Q: The target is a bacterial Trm112 family protein: MPIKDELLKILCCPVSKETVRMMTKKELEQVNSHITDSSCILIEFRSVGGEIIDQKLEEGLITIDEKIIYQVRNNIPHMIPEQGIYVPIDFQFTQLEAT

The starting binder is a nanobody: DVQLVESGGGVVQPGGSLRLSCVASGYTGTFLYMGWYRQAPGKEREKVAHIDINRNAKYADSAKGRFTISRDESKNTVYLQMNSLRPEDTAAYYCRAYDQYDTEIYWGQGTLVTVSS

The two are predicted to dock like this:
């Protein structure tokens, strides 16, 4: 784990100032499946700078309120405001393995 | 296997109080974040509150001033004290925990809260 707990304690979203955490593997898979699914036109991941995200994320940091994702590539967090990725209001991470 | 089990739900009149509890089993570490979410019929699940390992709490606007989240010294039990309950607080309440070591999120199965006269 190249991103240490100490670094995570000082990292925050440069847009909202919210604390960030590492995304789970399940969260990454859910996001990536929508990014690679060309038939899923209702869910669009777009950067703060306006770019559509069309390549899989390697790893990610996510705000605790789950509104903005920042990519981690080659174990380097890319915490540039314009490169933040909005989580679409319609997108829900898998809620439950329920009943 | 890690399991979260909620308790403390029930039926209460408007203005009443309930205290929800969530106990984790099958986990020996300490969760970085624990929290409560709720889902009313026909609505999307929403965060109510979360609390970190250092007991710093944050609340949704709908919960501020009425609800208090806390966690046990063991840090594997989280509580939600709900006061001044309103009919719009009627929902299934779910416990959630974030494990920073395995980067996993765990959910409970929920406890029902009904606020009606």
């Amino acid at each position: 784990m190249p991103i240490k707990d100490e670094l995570l304690k000082i990292l925050c979203c440069p847009v909202s100032k919210e604390t960030v955490r590492m995304m789970t593997k399940k969260e990454l898979e859910q996001v990536n499946s929508h990014i690679t699914d060309s038939s899923c036109i209702l869910i669009e991941f777009r950067s703060v700078g306006g770019e559509i995200i069309d390549q899989k994320l390697e790893e990610g940091l996510i705000t605790i309120d789950e509104k903005i994702i920042y990519q981690v590539r080659n174990n380097i967090p890319h915490m540039i405001p314009e490169q933040g990725i909005y989580v679409p209001i319609d997108f829900q991470f898998t809620q439950l393995e329920a009943t | 296997d890690v399991q979260l089990v909620e308790s403390g739900g029930g039926v209460v009149q408007p203005g009443g109080s309930l205290r929800l509890s969530c106990v984790a089993s099958g986990y020996t570490g300490t969760f970085l974040y624990m929290g409560w979410y709720r889902q009313a019929p026909g609505k999307e699940r929403e965060k109510v509150a979360h609390i970190d390992i250092n007991r710093n709490a944050k609340y949704a606007d709908s919960a501020k001033g009425r609800f208090t989240i806390s966690r046990d010294e063991s840090k594997n039990t989280v509580y939600l004290q709900m006061n001044s309950l309103r009919p719009e607080d009627t929902a299934a309440y779910y416990c959630r925990a974030y494990d920073q070591y395995d980067t996993e999120i765990y959910w409970g199965q929920g406890t029902l809260v009904t606020v009606s006269s």

How does it sit on the target?

A: The structures and binding effects here are all model predictions, so experiments might show something different. Numbering runs sequentially along each chain, without an antibody scheme.

The binder's Tyr33 in CDR1 and His50 in CDR2 rest against target Ile64, while its Lys58 forms a salt bridge with target Glu18. In CDR3, Tyr98 lies against target Arg21 and hydrogen-bonds to the backbone of target Met22. Binder Thr103 and Ile105 meet target Met22 and Thr24, respectively. Binder Arg96 pairs with target Glu66 but sits near the target's like-charged Arg21. The framework also takes part, reaching the target's Ile64, Gln92, Gln95 and Leu96.

Q: Is the binder better with methionine in place of both Tyr33 and His50, and tryptophan in place of Tyr98?

A: No, it is predicted to be poorer, and it cannot be placed reliably on the target. The substitutions alter both side chains resting on target Ile64 and the tyrosine beside target Arg21, so none can be blamed alone.

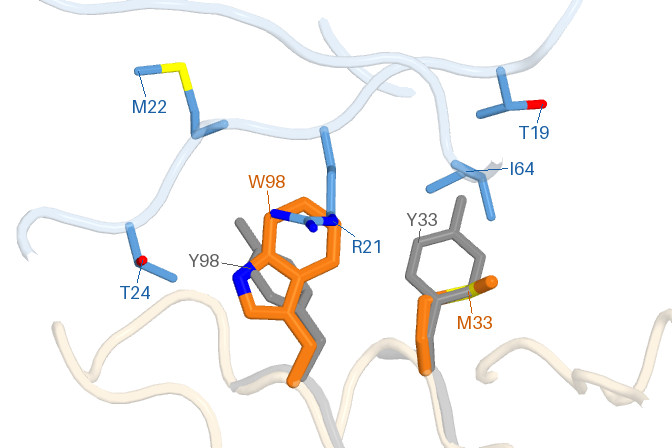
Tryptophan in place of Tyr98 and methionine in place of Tyr33, overlaid on the earlier pose, with old side chains gray, new ones orange, and target residues including Arg21 and Ile64 blue. Here and below, any dashes link polar atoms that lie close in one sampled model; some don't hold up in repeat predictions, and the text doesn't count them.

Q: What do isoleucine in place of Tyr33 and methionine in place of Tyr98 do to affinity?

A: They lower predicted affinity and leave the pose uncertain. Both remove a ring and a hydroxyl, and methionine probably cannot reproduce the hydrogen bond to target Met22.

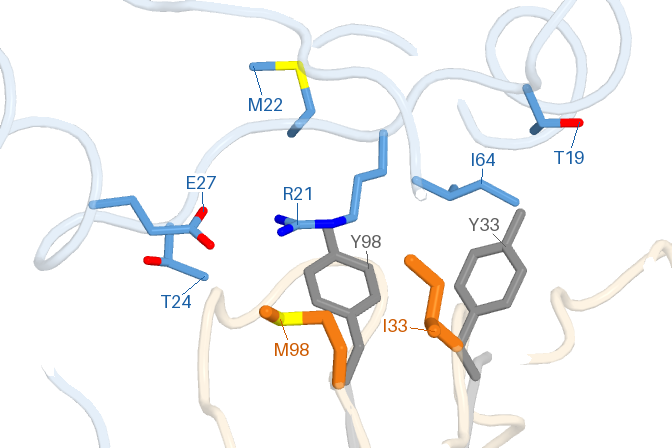
Isoleucine in place of Tyr33 and methionine in place of Tyr98, with target Arg21, Met22 and Ile64.

Q: Is binding tighter or looser with threonine in place of Lys58, isoleucine in place of Tyr98 and valine in place of Thr103?

A: Looser, as modelled, with no dependable pose. Threonine lacks the charge that pairs with target Glu18, and both contacts with target Met22 are put at risk.

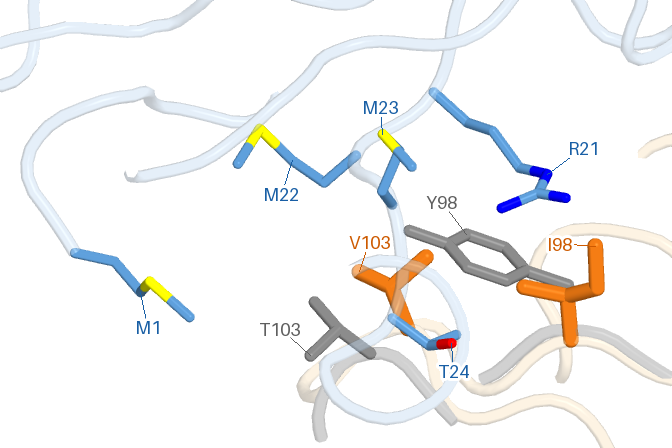
Valine in place of Thr103 and isoleucine in place of Tyr98, overlaid on the earlier pose, with target Arg21 and Met22.

Q: Do serine in place of Tyr33 and methionine in place of Ile105 make a better binder?

A: No, the two designs are predicted to be on par. The pose shifts: Ser33 still meets target Ile64, Met105 only grazes target Arg21, Thr24 and Glu27, and binder His50 gains contact with target Asp65. A ring at position 33 seems dispensable. The starting sequence remains the working design.

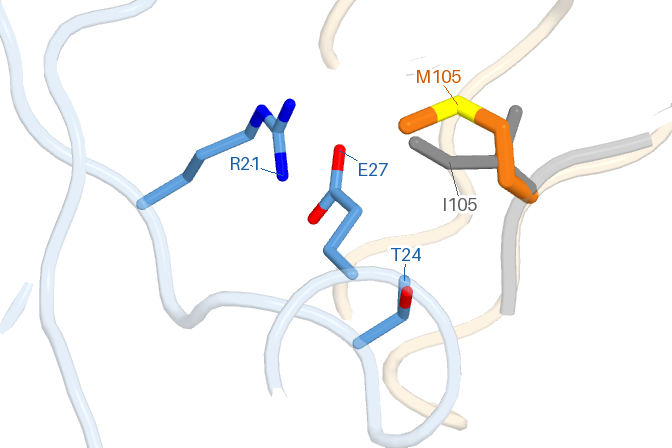
Methionine in place of Ile105, with target Arg21, Thr24 and Glu27.

Q: How does affinity respond to threonine in place of Tyr33, methionine in place of Arg96 and valine in place of Ile105?

A: It is predicted to fall, and the mutant's placement is unclear. Removing Arg96 should ease repulsion from target Arg21, but it sacrifices the salt bridge to target Glu66, while the other substitutions shrink packing side chains.

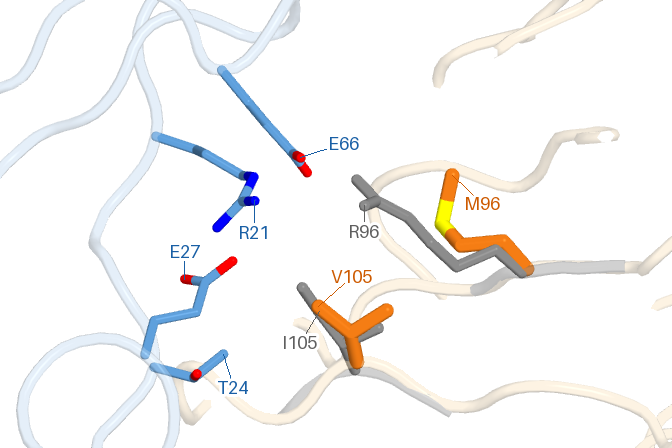
Valine in place of Ile105 and methionine in place of Arg96, overlaid on the earlier pose, with target Arg21, Thr24 and Glu66.

Q: Does isoleucine in place of His50, alone, tighten or loosen binding?

A: It loosens predicted binding, and no reliable pose emerges. Although the histidine rests against the target's hydrophobic Ile64, a greasier side chain does not help. Its flat shape or polar ring may matter.

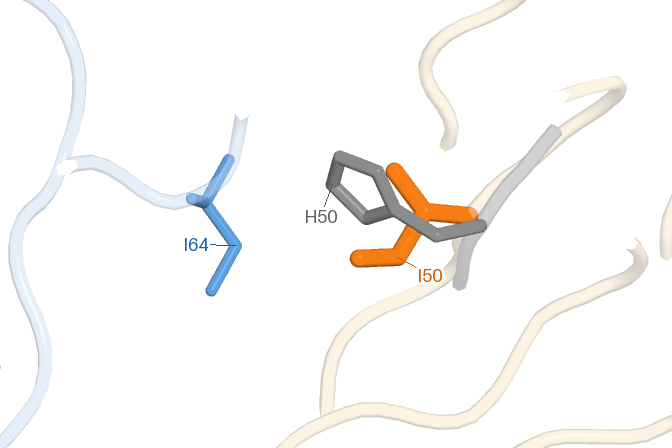
Isoleucine in place of His50, with target Ile64.

Q: Is the binder better with phenylalanine in place of Tyr33, asparagine in place of His50 and valine in place of Ile105?

A: No, it is expected to be poorer, and its pose is unresolved. The original residues touch target Ile64 and Thr24. Losing His50 is a plausible cause, though this mutant does not isolate it.

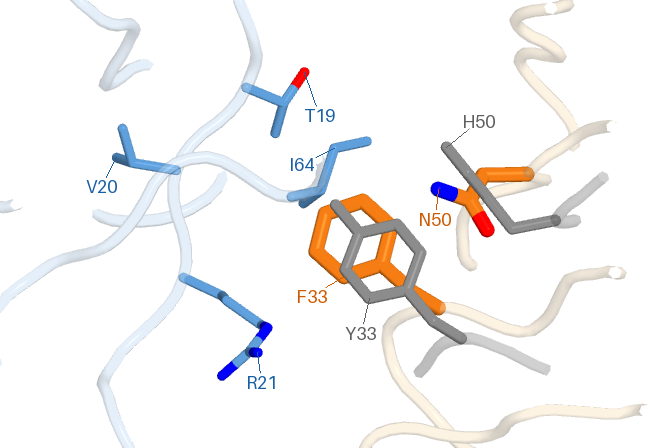
Phenylalanine in place of Tyr33 and asparagine in place of His50, with target Thr19, Arg21 and Ile64.

Q: What does tyrosine in place of both Ile53 and Thr103 do to affinity?

A: It raises predicted affinity, and this becomes the working design. In CDR2, Ile53 has no consistent partner, whereas Tyr53 lies against target Lys9. Tyr103 keeps the contact with target Met22, and binder Tyr101 gains packing and a hydrogen bond with target Asp5. Broad rings plausibly suit the long lysine and methionine side chains, but the two effects cannot be separated.

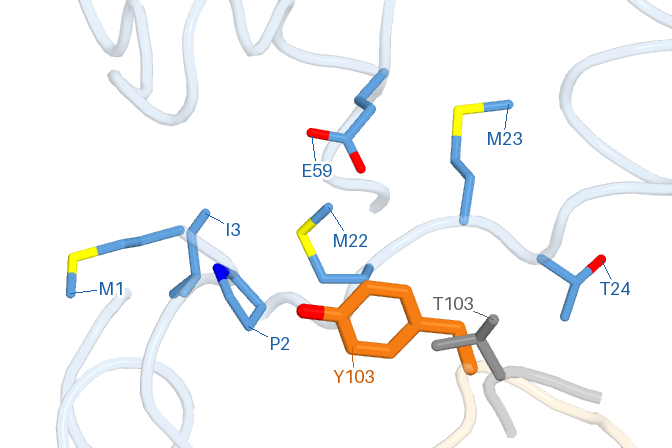
Tyrosine in place of Thr103, with target Pro2, Ile3 and Met22.

Q: Relative to that design, is binding tighter or looser with valine in place of Tyr33, glycine in place of Lys58 and serine in place of Gln100?

A: Tighter, by prediction, so all three carry forward. Val33 still touches target Ile64, and Ser100 in CDR3 preserves glutamine's packing and hydrogen bond with target Asp5. Gly58 gives up the salt bridge to target Glu18. Binder Arg45 also loses its hold on target Gln95, and binder Tyr101 its hydrogen bond. In exchange, binder Thr30 hydrogen-bonds to Asp5 and Lys9 on a target helix. Smaller side chains may let the loops settle against that helix.

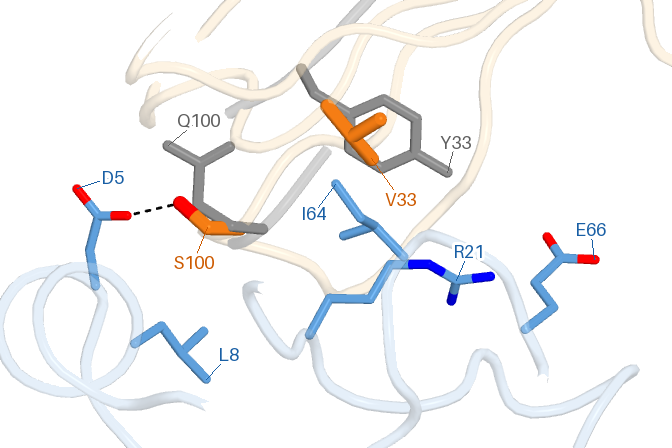
Valine in place of Tyr33 and serine in place of Gln100, with target Asp5, Leu8 and Ile64.

Q: Do leucine in place of Thr30, valine in place of Tyr98 and isoleucine in place of Tyr103 improve the binder?

A: No, it is predicted to be far poorer, without a trustworthy pose. The old residues hydrogen-bond to the target's Asp5 and Lys9 and to its backbone at Met22 and Ile3. None of these hydrocarbon side chains can do that.

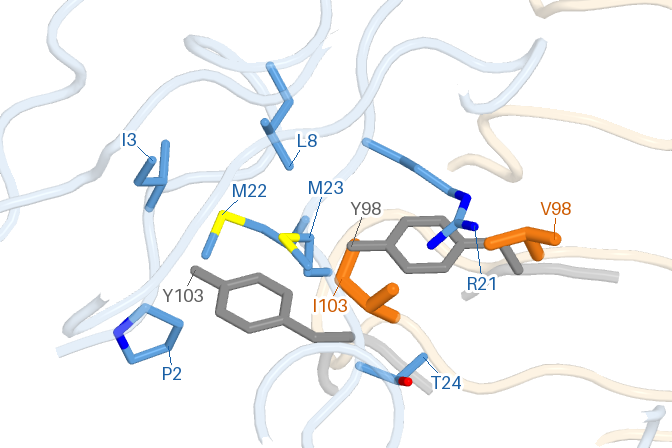
Isoleucine in place of Tyr103 and valine in place of Tyr98, with target Ile3, Arg21 and Met22.

Q: What happens to affinity with tryptophan in place of both Tyr53 and Tyr98, and phenylalanine in place of Tyr103?

A: Computed affinity drops sharply, and the binding arrangement is uncertain. In the working design these tyrosines hydrogen-bond to the target backbone at Lys9, Met22 and Ile3, respectively. Aromatic character alone appears insufficient: phenylalanine lacks the hydroxyl, and the bulkier tryptophan holds its donor elsewhere.

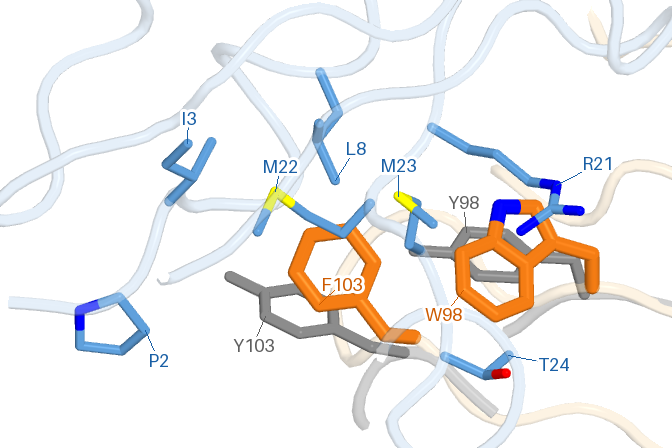
Tryptophan in place of Tyr98 and phenylalanine in place of Tyr103, overlaid on the earlier pose, with target Ile3, Arg21 and Met22.

Q: Is binding tighter or looser with asparagine in place of Ser100 and phenylalanine in place of Ile105?

A: It is predicted to be looser. Phe105 reaches target Arg21 as well as Thr24, but Asn100 trades serine's hold on target Asp5 for contact with target Leu8. Among other gains and losses, binder Tyr53 loses its hydrogen bond to target Lys9 while binder Asn54 acquires one. The cost may lie in leaving Asp5.

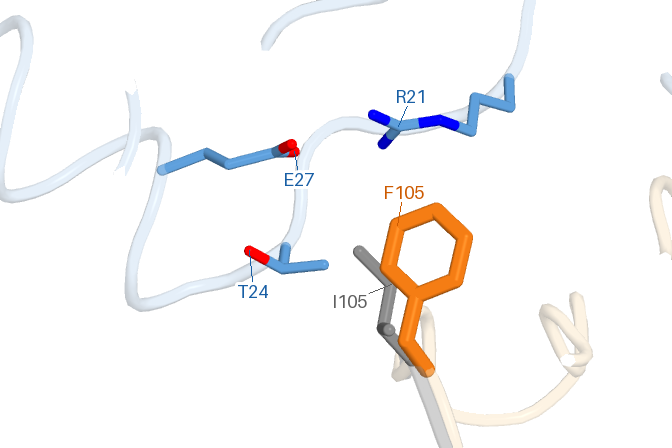
Phenylalanine in place of Ile105, with target Arg21, Thr24 and Glu27.

Q: Does lysine in place of Asn54 make a better binder?

A: Yes, it is predicted to be better, and Lys54 joins the working design. Neither residue at this CDR2 position touches the target consistently. Binder Leu32 gains contact with target Arg21, and binder Tyr53 with target Thr19, suggesting an indirect effect whose cause the contacts do not reveal.

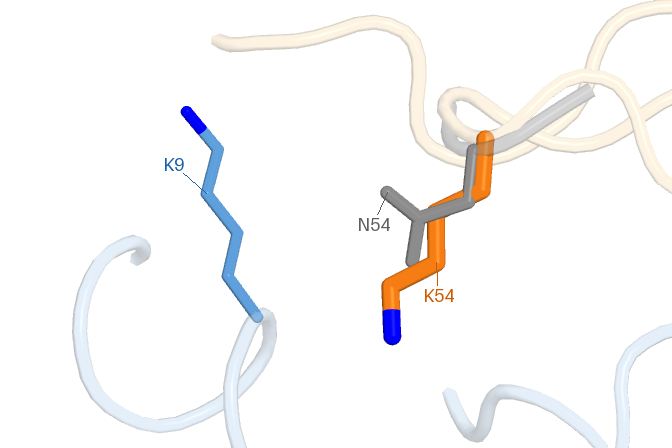
Lysine in place of Asn54, with target Lys9.

Q: What do isoleucine in place of Thr30, tyrosine in place of Asp102 and phenylalanine in place of Ile105 do to affinity?

A: They raise modelled affinity, and all are kept. Phe105 again spans target Arg21 and Thr24, where a ring could suit arginine's flat, charged end. Ile30 loses the bond to target Asp5 but hydrogen-bonds to target Lys9 through its own backbone. Asp102 only brushes target Met1, and Tyr102 has no stable partner. Binder Leu32 adds packing against target Lys9 and Thr19, although binder Arg96 loses a salt bridge to target Glu27. The credit belongs to the combination.

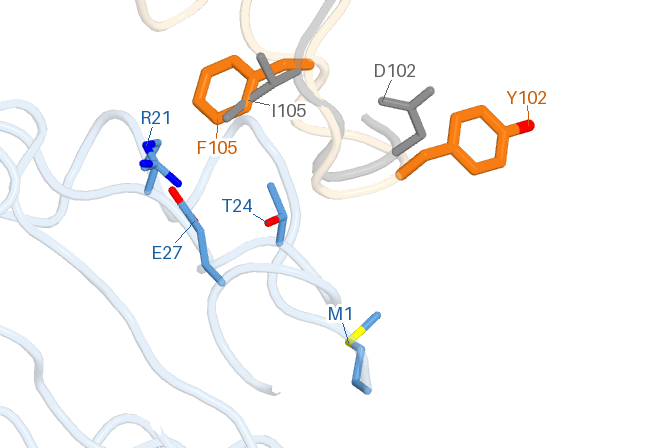
Phenylalanine in place of Ile105 and tyrosine in place of Asp102, with target Met1, Arg21 and Thr24.

Q: Is binding tighter or looser with isoleucine in place of both Tyr53 and Phe105, and asparagine in place of Gly58?

A: Far looser, in the prediction. Ile53 still touches target Lys9 but loses the backbone hydrogen bond and the contact with target Thr19. Ile105 no longer reaches target Arg21, and Asn58 scarcely meets target Glu18. CDR1 loses contacts too, so the rings may help seat other parts of the binder.

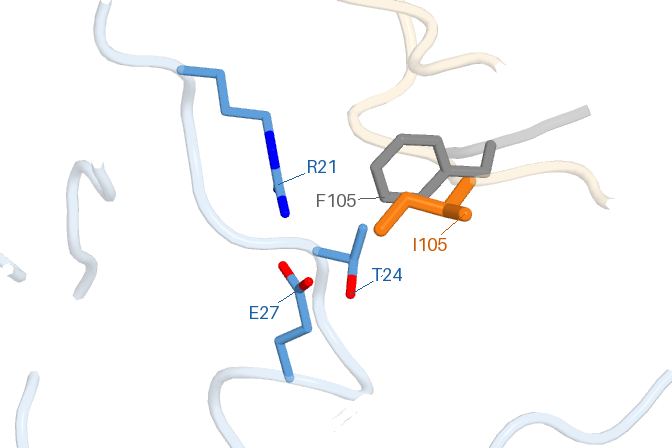
Isoleucine in place of Phe105, with target Arg21, Thr24 and Glu27.

Q: Is the binder better with arginine in place of Tyr101?

A: No, predicted binding is on par, so Tyr101 stays. The tyrosine rests against target Asp5, whereas arginine makes no lasting contact despite its complementary charge. Binder Ile30 also loses its bond to target Lys9, apparently at little cost.

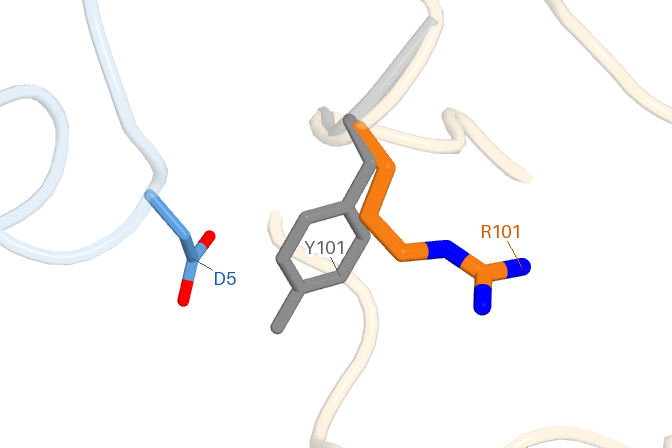
Arginine in place of Tyr101, with target Asp5.

Q: How does affinity change with threonine in place of both Ile30 and Tyr103, and isoleucine in place of Tyr53?

A: It is predicted to fall steeply. Ile53 and Thr103 still touch target Lys9 and Met22, but the hydrogen bonds to the target backbone at Lys9 and Ile3 disappear, and Thr30 finds no steady partner. Packing by smaller residues seems unable to replace the tyrosines.

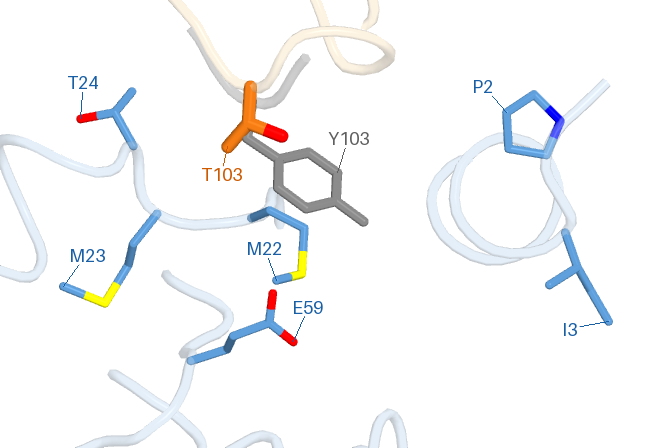
Threonine in place of Tyr103, with target Pro2, Ile3 and Met22.

Q: Do leucine in place of Arg55 and lysine in place of Asn56 tighten or loosen binding?

A: They loosen predicted binding. Neither original CDR2 residue contacts the target consistently, nor does Leu55. Lys56 gains a salt bridge to target Glu18, while binder Ile30 loses its bond to target Lys9. The Arg101 mutant tolerates that same loss, so the contacts do not explain this result.

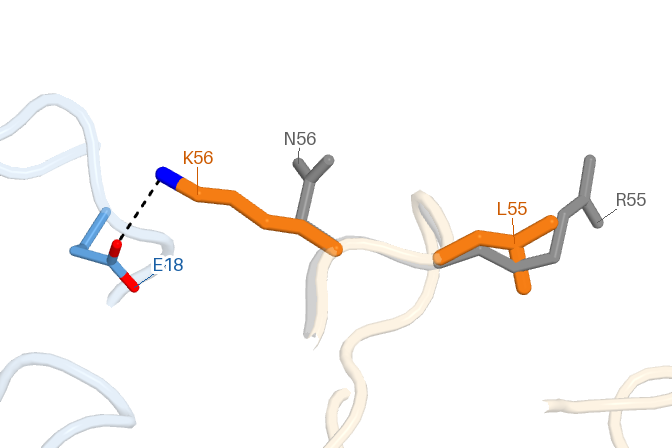
Lysine in place of Asn56 and leucine in place of Arg55, with target Glu18.

Q: Which design is best overall?

A: The working design carrying Ile30, Val33, Tyr53, Lys54, Gly58, Ser100, Tyr102, Tyr103 and Phe105. It is predicted to bind far better than the start, with a confidently modelled interface: DVQLVESGGGVVQPGGSLRLSCVASGYTGIFLVMGWYRQAPGKEREKVAHIDYKRNAGYADSAKGRFTISRDESKNTVYLQMNSLRPEDTAAYYCRAYDSYYYEFYWGQGTLVTVSS

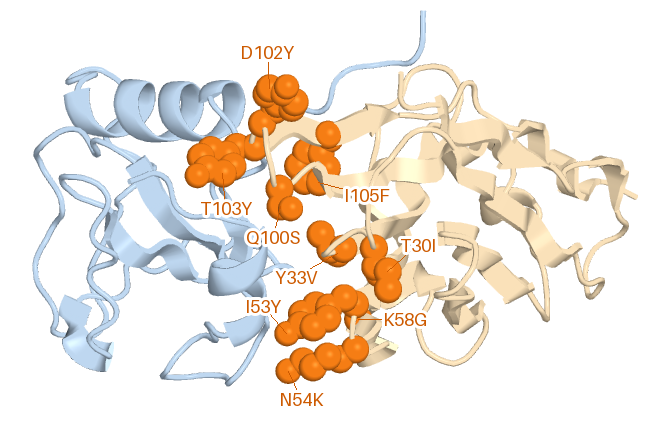
The final complex, with the target pale blue, the binder pale orange and side chains that differ from the start as orange spheres.

Q: What does this target want from a binder?

A: The predictions favor tyrosines at binder positions 53, 98 and 103, which combine packing with hydrogen bonds to the target backbone at Lys9, Met22 and Ile3. They also favor keeping binder His50 against target Ile64, where a small residue suffices at position 33. The best combination puts Ser100 beside target Asp5, Phe105 across target Arg21 and Thr24, and Arg96 opposite target Glu66, with Lys54 apparently helping indirectly.

The predictions argue against swapping those tyrosines for aliphatic residues or other aromatics, and against assuming that a salt bridge to target Glu18 raises predicted affinity. Among these preferences, only His50 and Lys54 rest on single substitutions; the others are inferred from combinations.